# Reworking a nanobody against thioredoxin

The target was thioredoxin from Campylobacterota: MSLEELQTKIATSEGVLLYFWGDNCNVCEALRPKIKEAFDSYFPKIEQIYLNAKENMEISAHYSVFSIPTMIVFLDGKEFTKASRNISIEQLIAQVDRPYSMMFEEDI

The starting nanobody, numbered sequentially rather than by an antibody scheme, was: QLQLVESGGGLVQAGGSMRLSCAASGSISEYRMGWHRQAPGKQRELVAAIIFGSTDYDDSVKGRFTISRDNTKNTVYLQMNSLKVEDTAVYYCARRALGSNRYDYWGQGTQVTVSS

In silico complex, binder last:
């Protein structure tokens, strides 16, 4: 995926999660399944994109990804939050929950 | 099937304090829990909510009410201070479904009456 394709997807999507990982990153491997489970469960309408930072150097540079793991949440095409290294899943869920609830109705 | 049971309501004079409890029959630690209230002739409204360590309040109760939870007891609390006559309502505890704005479990409610 090119930077331009990613930017278009973010601009046209209601919610996007970017997760940057790298080879030989034990923290990335431990955290990734927890992030996936959390977003699948709490935020099913947010699209999840997992990117190897080294294989996507133009994208990583554009979004100022200086360490791994790093995640960035976009809502309505705008960066909402960015976190790296000391990522608390519960705190992240709590932060995203409020604007997600305002944007995405799933009630029958 | 989760059950939610409110307690601690009753009659209190304006300016007084009261603490409500909501006991759950199962784990609530992963869920957003809310206190809602319904005054006579009015629609039910969210008063306070908690998800993990984060809290949110209706503007009418900020600085007066505090929501908290004890996950080891599966219990949610609402500490109500500086009570006003307009706080008179039936107070309900509820659990929000994951990935939704819909509350899927409700308690039966507890009456809070604030007299002047």
């Amino acid at each position: 995926m090119s930077l331009e394709e990613l930017q278009t997807k973010i601009a046209t999507s209601e919610g996007v999660l970017l997760y940057f990982w790298g080879d030989n990153c034990n923290v990335c491997e431990a955290l990734r399944p927890k992030i996936k489970e959390a977003f699948d469960s709490y935020f099913p309408k947010i699209e999840q994109i997992y990117l190897n930072a080294k294989e996507n150097m133009e994208i990583s540079a554009h979004y100022s990804v200086f360490s791994i793991p790093t995640m960035i949440v976009f809502l309505d095409g705008k960066e909402f939050t960015k976190a790296s290294r000391n990522i608390s899943i519960e705190q992240l869920i709590a932060q995203v929950d409020r604007p997600y609830s305002m944007m995405f109705e799933e009630d029958i | 099937q989760l059950q939610l049971v409110e307690s601690g309501g009753g009659l209190v004079q304006a300016g007084g304090s009261m603490r409500l409890s909501c006991a759950a029959s199962g784990s609530i630690s992963e869920y957003r829990m809310g206190w809602h209230r319904q005054a006579p002739g009015k629609q039910r409204e969210l008063v306070a909510a908690i998800i993990f360590g984060s809290t949110d309040y209706d503007d009418s109760v900020k600085g007066r009410f505090t929501i908290s939870r004890d996950n080891t007891k599966n219990t949610v609390y609402l500490q109500m201070n500086s009570l006003k006559v307009e706080d008179t309502a039936v107070y309900y505890c509820a659990r929000r479904a994951l990935g939704s704005n819909r509350y899927d479990y409700w308690g039966q409610g507890t009456q809070v009456t604030v007299s002047s």

Every structure and effect on binding described here was computed, so each is a plausible estimate rather than a measurement.

## Charged contacts in CDR2 and CDR3

The first variant changed the binder's Asp56 to Asn and Gly99 to Ser, and the model judged it less likely to bind. Asp56 had formed a salt bridge with target Arg98, while Gly99 had only grazed the surface around target Tyr42. The variant could not be placed reliably. Losing the negative charge may have hurt, as may crowding at position 99.

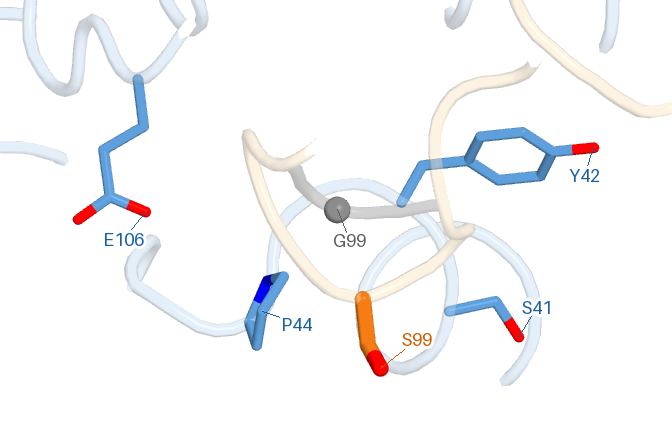
Gly99 to Ser is shown with the old residue in gray, the new in orange, and target Ser41, Tyr42, Pro44 and Glu106 in blue. These views use one predicted model apiece and draw its polar contacts as dashes; only those that persist from model to model count as bonds in the text.

Asp56 to Gln with Arg96 to Thr made predicted binding far less likely. Binder Arg96 had paired with target Asp97 and hydrogen-bonded to target Ser101. No dependable pose emerged, plausibly because two salt bridges lost their charged binder residues at once.

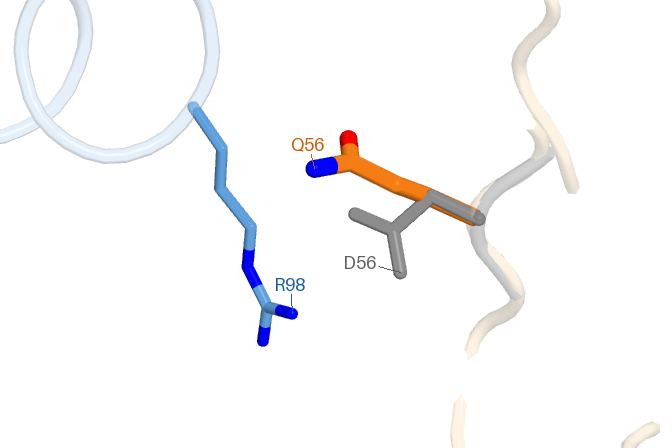
Asp56 to Gln is overlaid on the parent's pose beside target Arg98.

A variant combining Ser54 to Arg, Arg96 to Lys, Gly99 to Lys and Arg102 to Trp was less likely to bind, by the model. Arg54 rested against target Ala94, Lys99 made a backbone hydrogen bond with target Ser41, and Trp102 made only glancing contact. Lys96 kept the bond to target Ser101 but lost the salt bridge to target Asp97, which now lay near the binder's like-charged Asp56. Poorer charge pairing may have outweighed the added contacts.

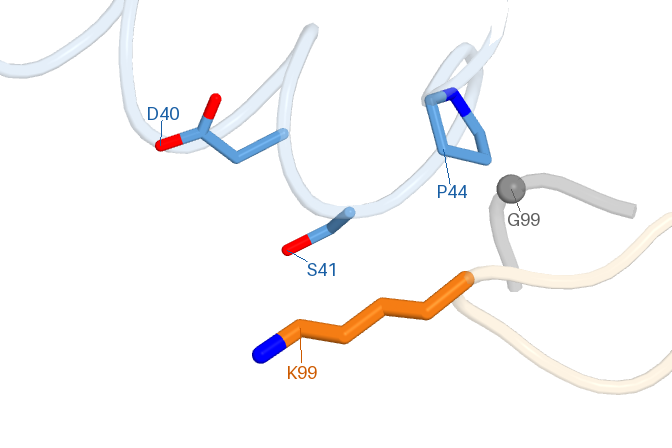
Gly99 to Lys appears near target Asp40, Ser41 and Pro44, with the parent overlaid on the new pose.

## The surface around target Tyr42 and Glu105

Changing Asp56 to Tyr and Asn101 to His lowered the modelled chance of binding. Binder Asn101 had touched target Ser101 and Glu105; histidine also reached target Phe104 and bonded to the backbone there. Tyr56 lay against target Arg98 without a salt bridge, and binder Arg32 came close to that same positive residue, suggesting uncompensated repulsion.

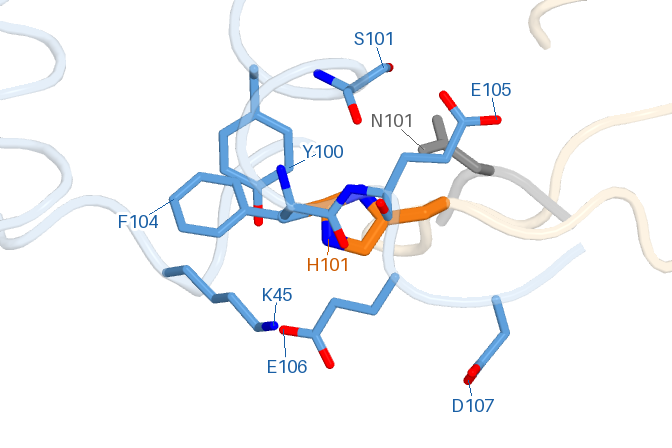
Asn101 to His is shown among target residues including Ser101, Phe104 and Glu105.

Leu98 to Asn with Asn101 to Tyr was predicted to make binding less likely. The binder's leucine had leaned on target Tyr42, a contact that a polar amide probably suited less well. Without a trustworthy pose, its effect could not be separated from that of the bulky new tyrosine.

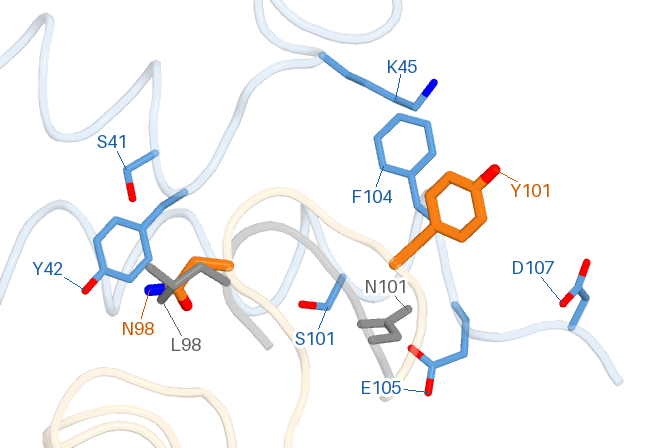
Asn101 to Tyr and Leu98 to Asn appear with target Tyr42, Ser101, Phe104 and Glu105.

The next variant carried Glu30 to Val, Arg32 to Asn, Asp56 to Tyr and Leu98 to Asn, and the model found it far less likely to bind. It gave up the charges that paired binder Arg32 with target Asp97 and binder Asp56 with target Arg98, along with the leucine beside target Tyr42. Those combined losses may explain why its placement was uncertain.

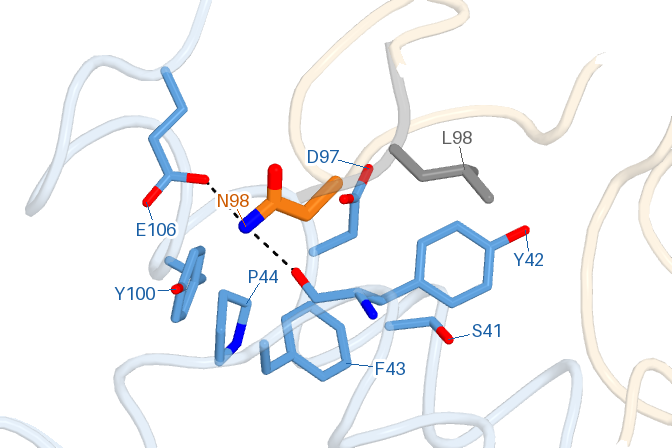
Leu98 to Asn is shown near target Tyr42, Phe43 and Asp97.

Together, Ile51 to Val, Leu98 to Ile, Ser100 to Arg and Asn101 to Ala made the nanobody more likely to bind, by the model, and this variant became the parent sequence. The pose shifted, and binder Ile98 reached target Phe43, Ile93 and Asp97 as well as Tyr42. Val51 kept contact with target Ala94 and Ala101 with target Glu105, while Arg100 only brushed target Ser101.

Elsewhere in the binder, the Gly99 backbone gained a hydrogen bond to target Asp97, Arg96 lost its bond to target Ser101, and Glu30 bonded to target Tyr42 through its side chain instead of its backbone. Isoleucine's fit against a largely hydrophobic patch was a plausible source of the gain, though no substitution was tested alone.

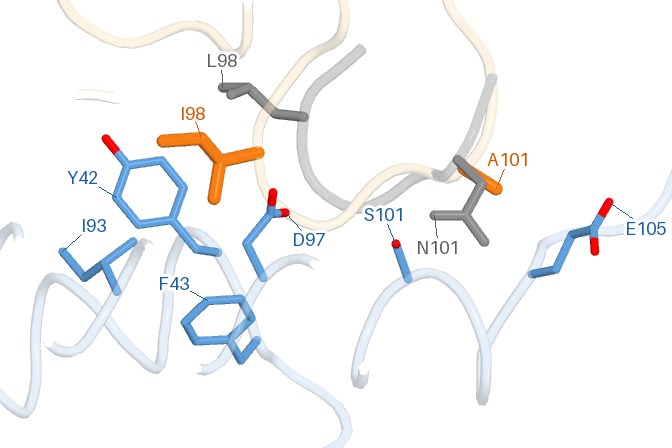
Leu98 to Ile and Asn101 to Ala appear with target Tyr42, Phe43, Ile93 and Glu105, with the earlier binder overlaid on the new pose.

## The helix carrying target Asp97

Asp56 to Gly with Arg96 to Asn left the nanobody far less likely to bind than its new parent, according to the model. Asp56 had only skimmed target Arg98 in that parent, whereas Arg96 still paired with target Asp97. Losing the arginine therefore seemed the likelier cause, although no reliable structure was available to confirm it.

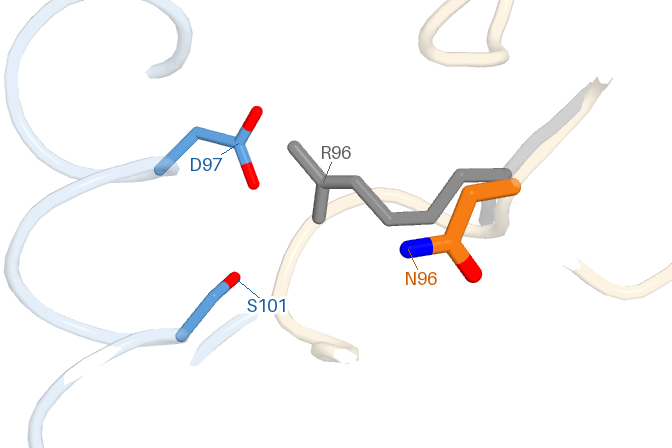
Arg96 to Asn is shown beside target Asp97 and Ser101.

With Val51 to Ile, Phe52 to Leu, Ile98 to Leu and Gly99 to Ile, the predicted likelihood of binding fell sharply. Two substitutions restored starting residues, and another removed the ring that lay against target Glu90 and Ile93. The pose was unresolved, but a branched side chain at binder position 99 may also have disturbed the backbone bond to target Asp97.

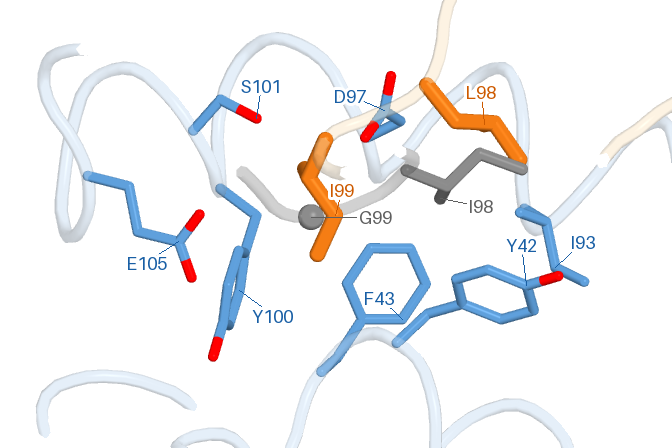
Gly99 to Ile and Ile98 to Leu appear near target Tyr42, Phe43, Ile93 and Asp97.

In CDR1, Glu30 to Leu and Arg32 to Val made binding far more likely in the model, and both joined the parent sequence. Glu30's hydrogen bond to target Tyr42 and Arg32's salt bridge to target Asp97 disappeared. Leu30 had no consistent contact and Val32 hardly reached Asp97, so these contacts did not explain the gain. Perhaps removing Arg32 eased the crowding of positive charge near binder Arg96 and target Arg98.

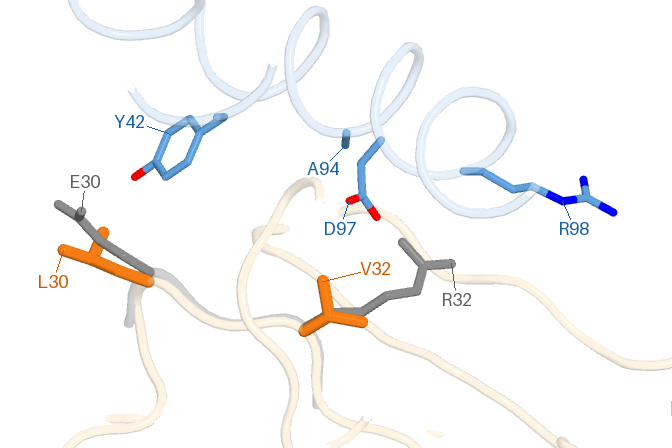
Arg32 to Val and Glu30 to Leu are shown with target Tyr42, Ala94, Asp97 and Arg98.

## The CDR3 loop and the CDR2 flank

Substituting Gly99 to Tyr and Ala101 to Ser gave a variant computed to be far less likely to bind. Gly99 had bonded to target Asp97, and Ala101 had nestled against target Glu105. No clear pose was found. Glycine allows backbone shapes that other residues resist, and the loop may have needed one.

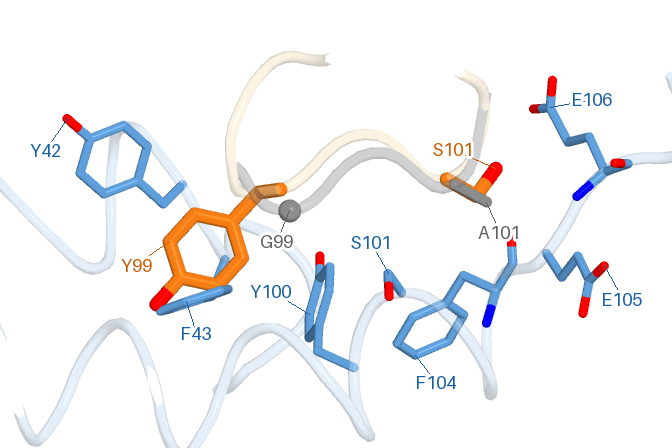
Gly99 to Tyr and Ala101 to Ser are overlaid on the parent's pose near target Tyr42, Tyr100 and Glu105.

The model rated the combination of Phe52 to Tyr, Ile98 to Arg, Gly99 to Leu and Ala101 to His far less likely to bind. All four original residues had touched the target, and the variant had no convincing placement. One probable cost was putting a charge where isoleucine had met target Tyr42, Phe43 and Ile93.

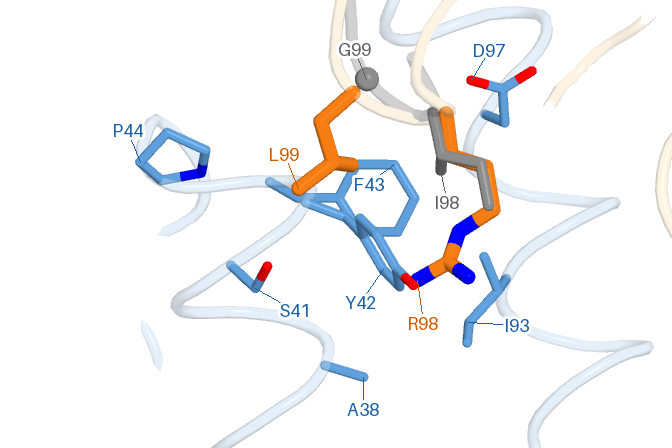
Ile98 to Arg and Gly99 to Leu are overlaid on the parent's pose beside target Tyr42, Phe43 and Ile93.

Val51 to Tyr with Asp56 to Gln greatly reduced the expected chance of binding. In this parent, Val51 sat against target Ala94 and Asp56 again formed a salt bridge with target Arg98. Tyrosine may have been too large, and glutamine lacked the charge, but the new geometry remained uncertain.

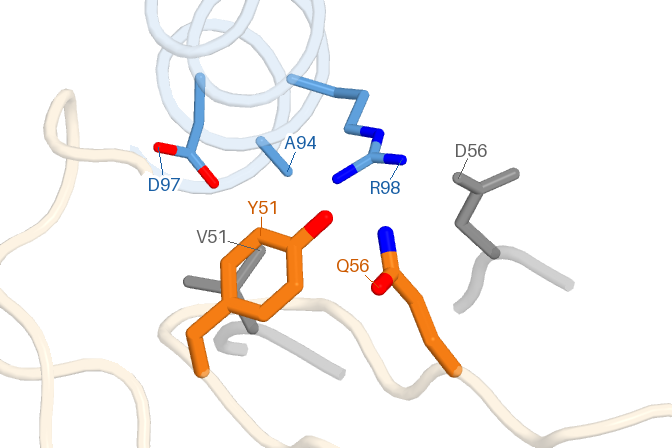
Val51 to Tyr and Asp56 to Gln appear with target Ala94, Asp97 and Arg98.

A variant with Arg96 to Trp, Arg100 to Asn, Ala101 to Val and Arg102 to Lys was far less likely to bind, by the model. It removed the arginine paired with target Asp97 and altered the residues touching target Glu105 and Ile108. Its pose was unreliable, though the result fitted the earlier losses when binder Arg96 was replaced.

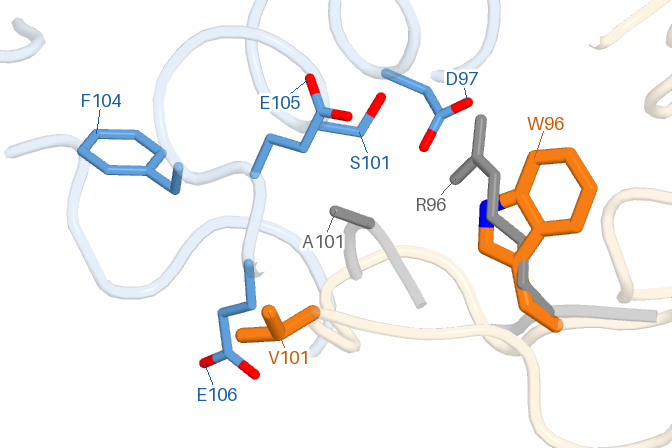
Ala101 to Val and Arg96 to Trp are overlaid on the parent's pose near target Asp97, Ser101 and Glu105.

After Phe52 to Thr, Ile98 to Leu, Arg100 to Ser and Arg102 to Lys, modelled binding was much less likely. No firm arrangement emerged. Threonine probably could not cover target Glu90 and Ile93 as the ring had, and leucine's different branching may have fitted the neighboring patch less well.

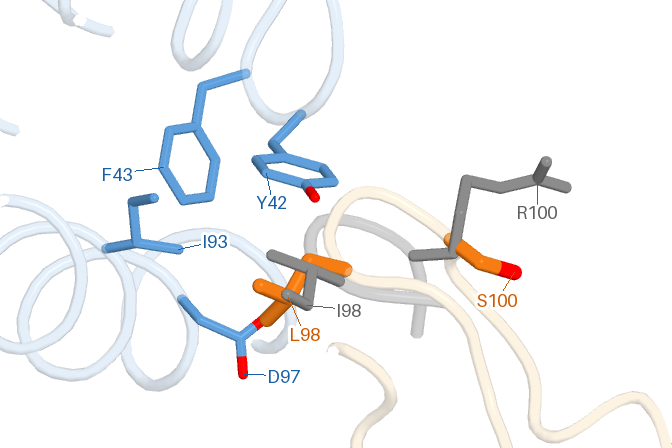
Ile98 to Leu and Arg100 to Ser are overlaid on the parent's pose with target Tyr42, Phe43, Ile93 and Asp97.

Pairing Ser54 to Met with Arg96 to Asn cut the predicted likelihood of binding steeply. Ser54 had made only faint contact with target Ala94, so the missing salt bridge to target Asp97 was the stronger suspect. With the pose in doubt, a clash from methionine could not be excluded.

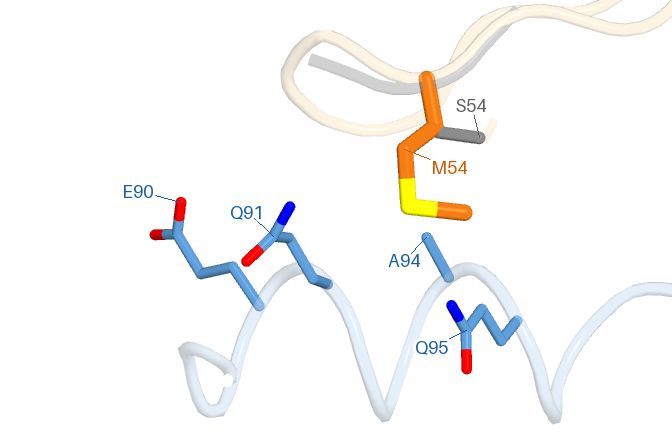
Ser54 to Met is overlaid on the parent's pose beside target Glu90, Gln91, Ala94 and Gln95.

Val32 to Asn, Phe52 to Lys, Asp56 to Gln and Ile98 to Tyr produced a variant the model considered far less likely to bind. It replaced both hydrophobic residues touching target Ile93 and removed the charge facing target Arg98. Lysine could in principle have paired with target Glu90, but no credible pose supported that.

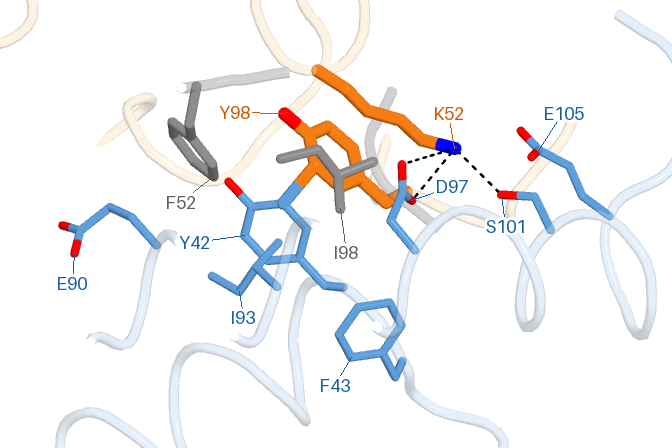
Ile98 to Tyr and Phe52 to Lys appear near target Tyr42, Phe43, Glu90 and Ile93.

## The whole interface

The best design carried Glu30 to Leu, Arg32 to Val, Ile51 to Val, Leu98 to Ile, Ser100 to Arg and Asn101 to Ala. The model found it far more likely to bind than the starting nanobody, with moderate confidence in its interface.

Its sequence was: QLQLVESGGGLVQAGGSMRLSCAASGSISLYVMGWHRQAPGKQRELVAAIVFGSTDYDDSVKGRFTISRDNTKNTVYLQMNSLKVEDTAVYYCARRAIGRARYDYWGQGTQVTVSS

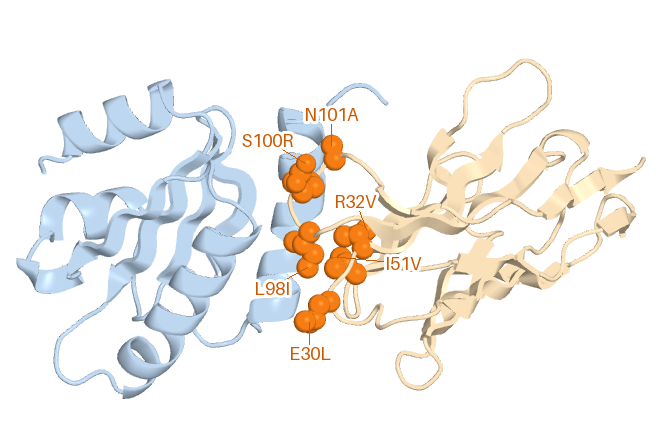
The whole complex shows the target in pale blue and the binder in pale orange, with substituted side chains as orange spheres.

For this thioredoxin, the predictions favored two complementary charges: binder Arg96 facing target Asp97, and binder Asp56 facing target Arg98. They also favored hydrophobic residues of particular shapes, with compact Val51 on target Ala94, aromatic Phe52 across target Glu90 and Ile93, and branched Ile98 against target Tyr42, Phe43 and Ile93. Gly99 offered its backbone to target Asp97, small Ala101 met target Glu105, and Arg102 lay against target Ile108. In CDR1, the nonpolar pair Leu30 and Val32 was preferred despite making little contact.

The predictions argued against neutralizing binder position 56, replacing Arg96 even with lysine, adding a side chain at 99, or putting a polar residue at 98. Because every variant carried several substitutions, these preferences were inferred from patterns across variants rather than isolated one by one.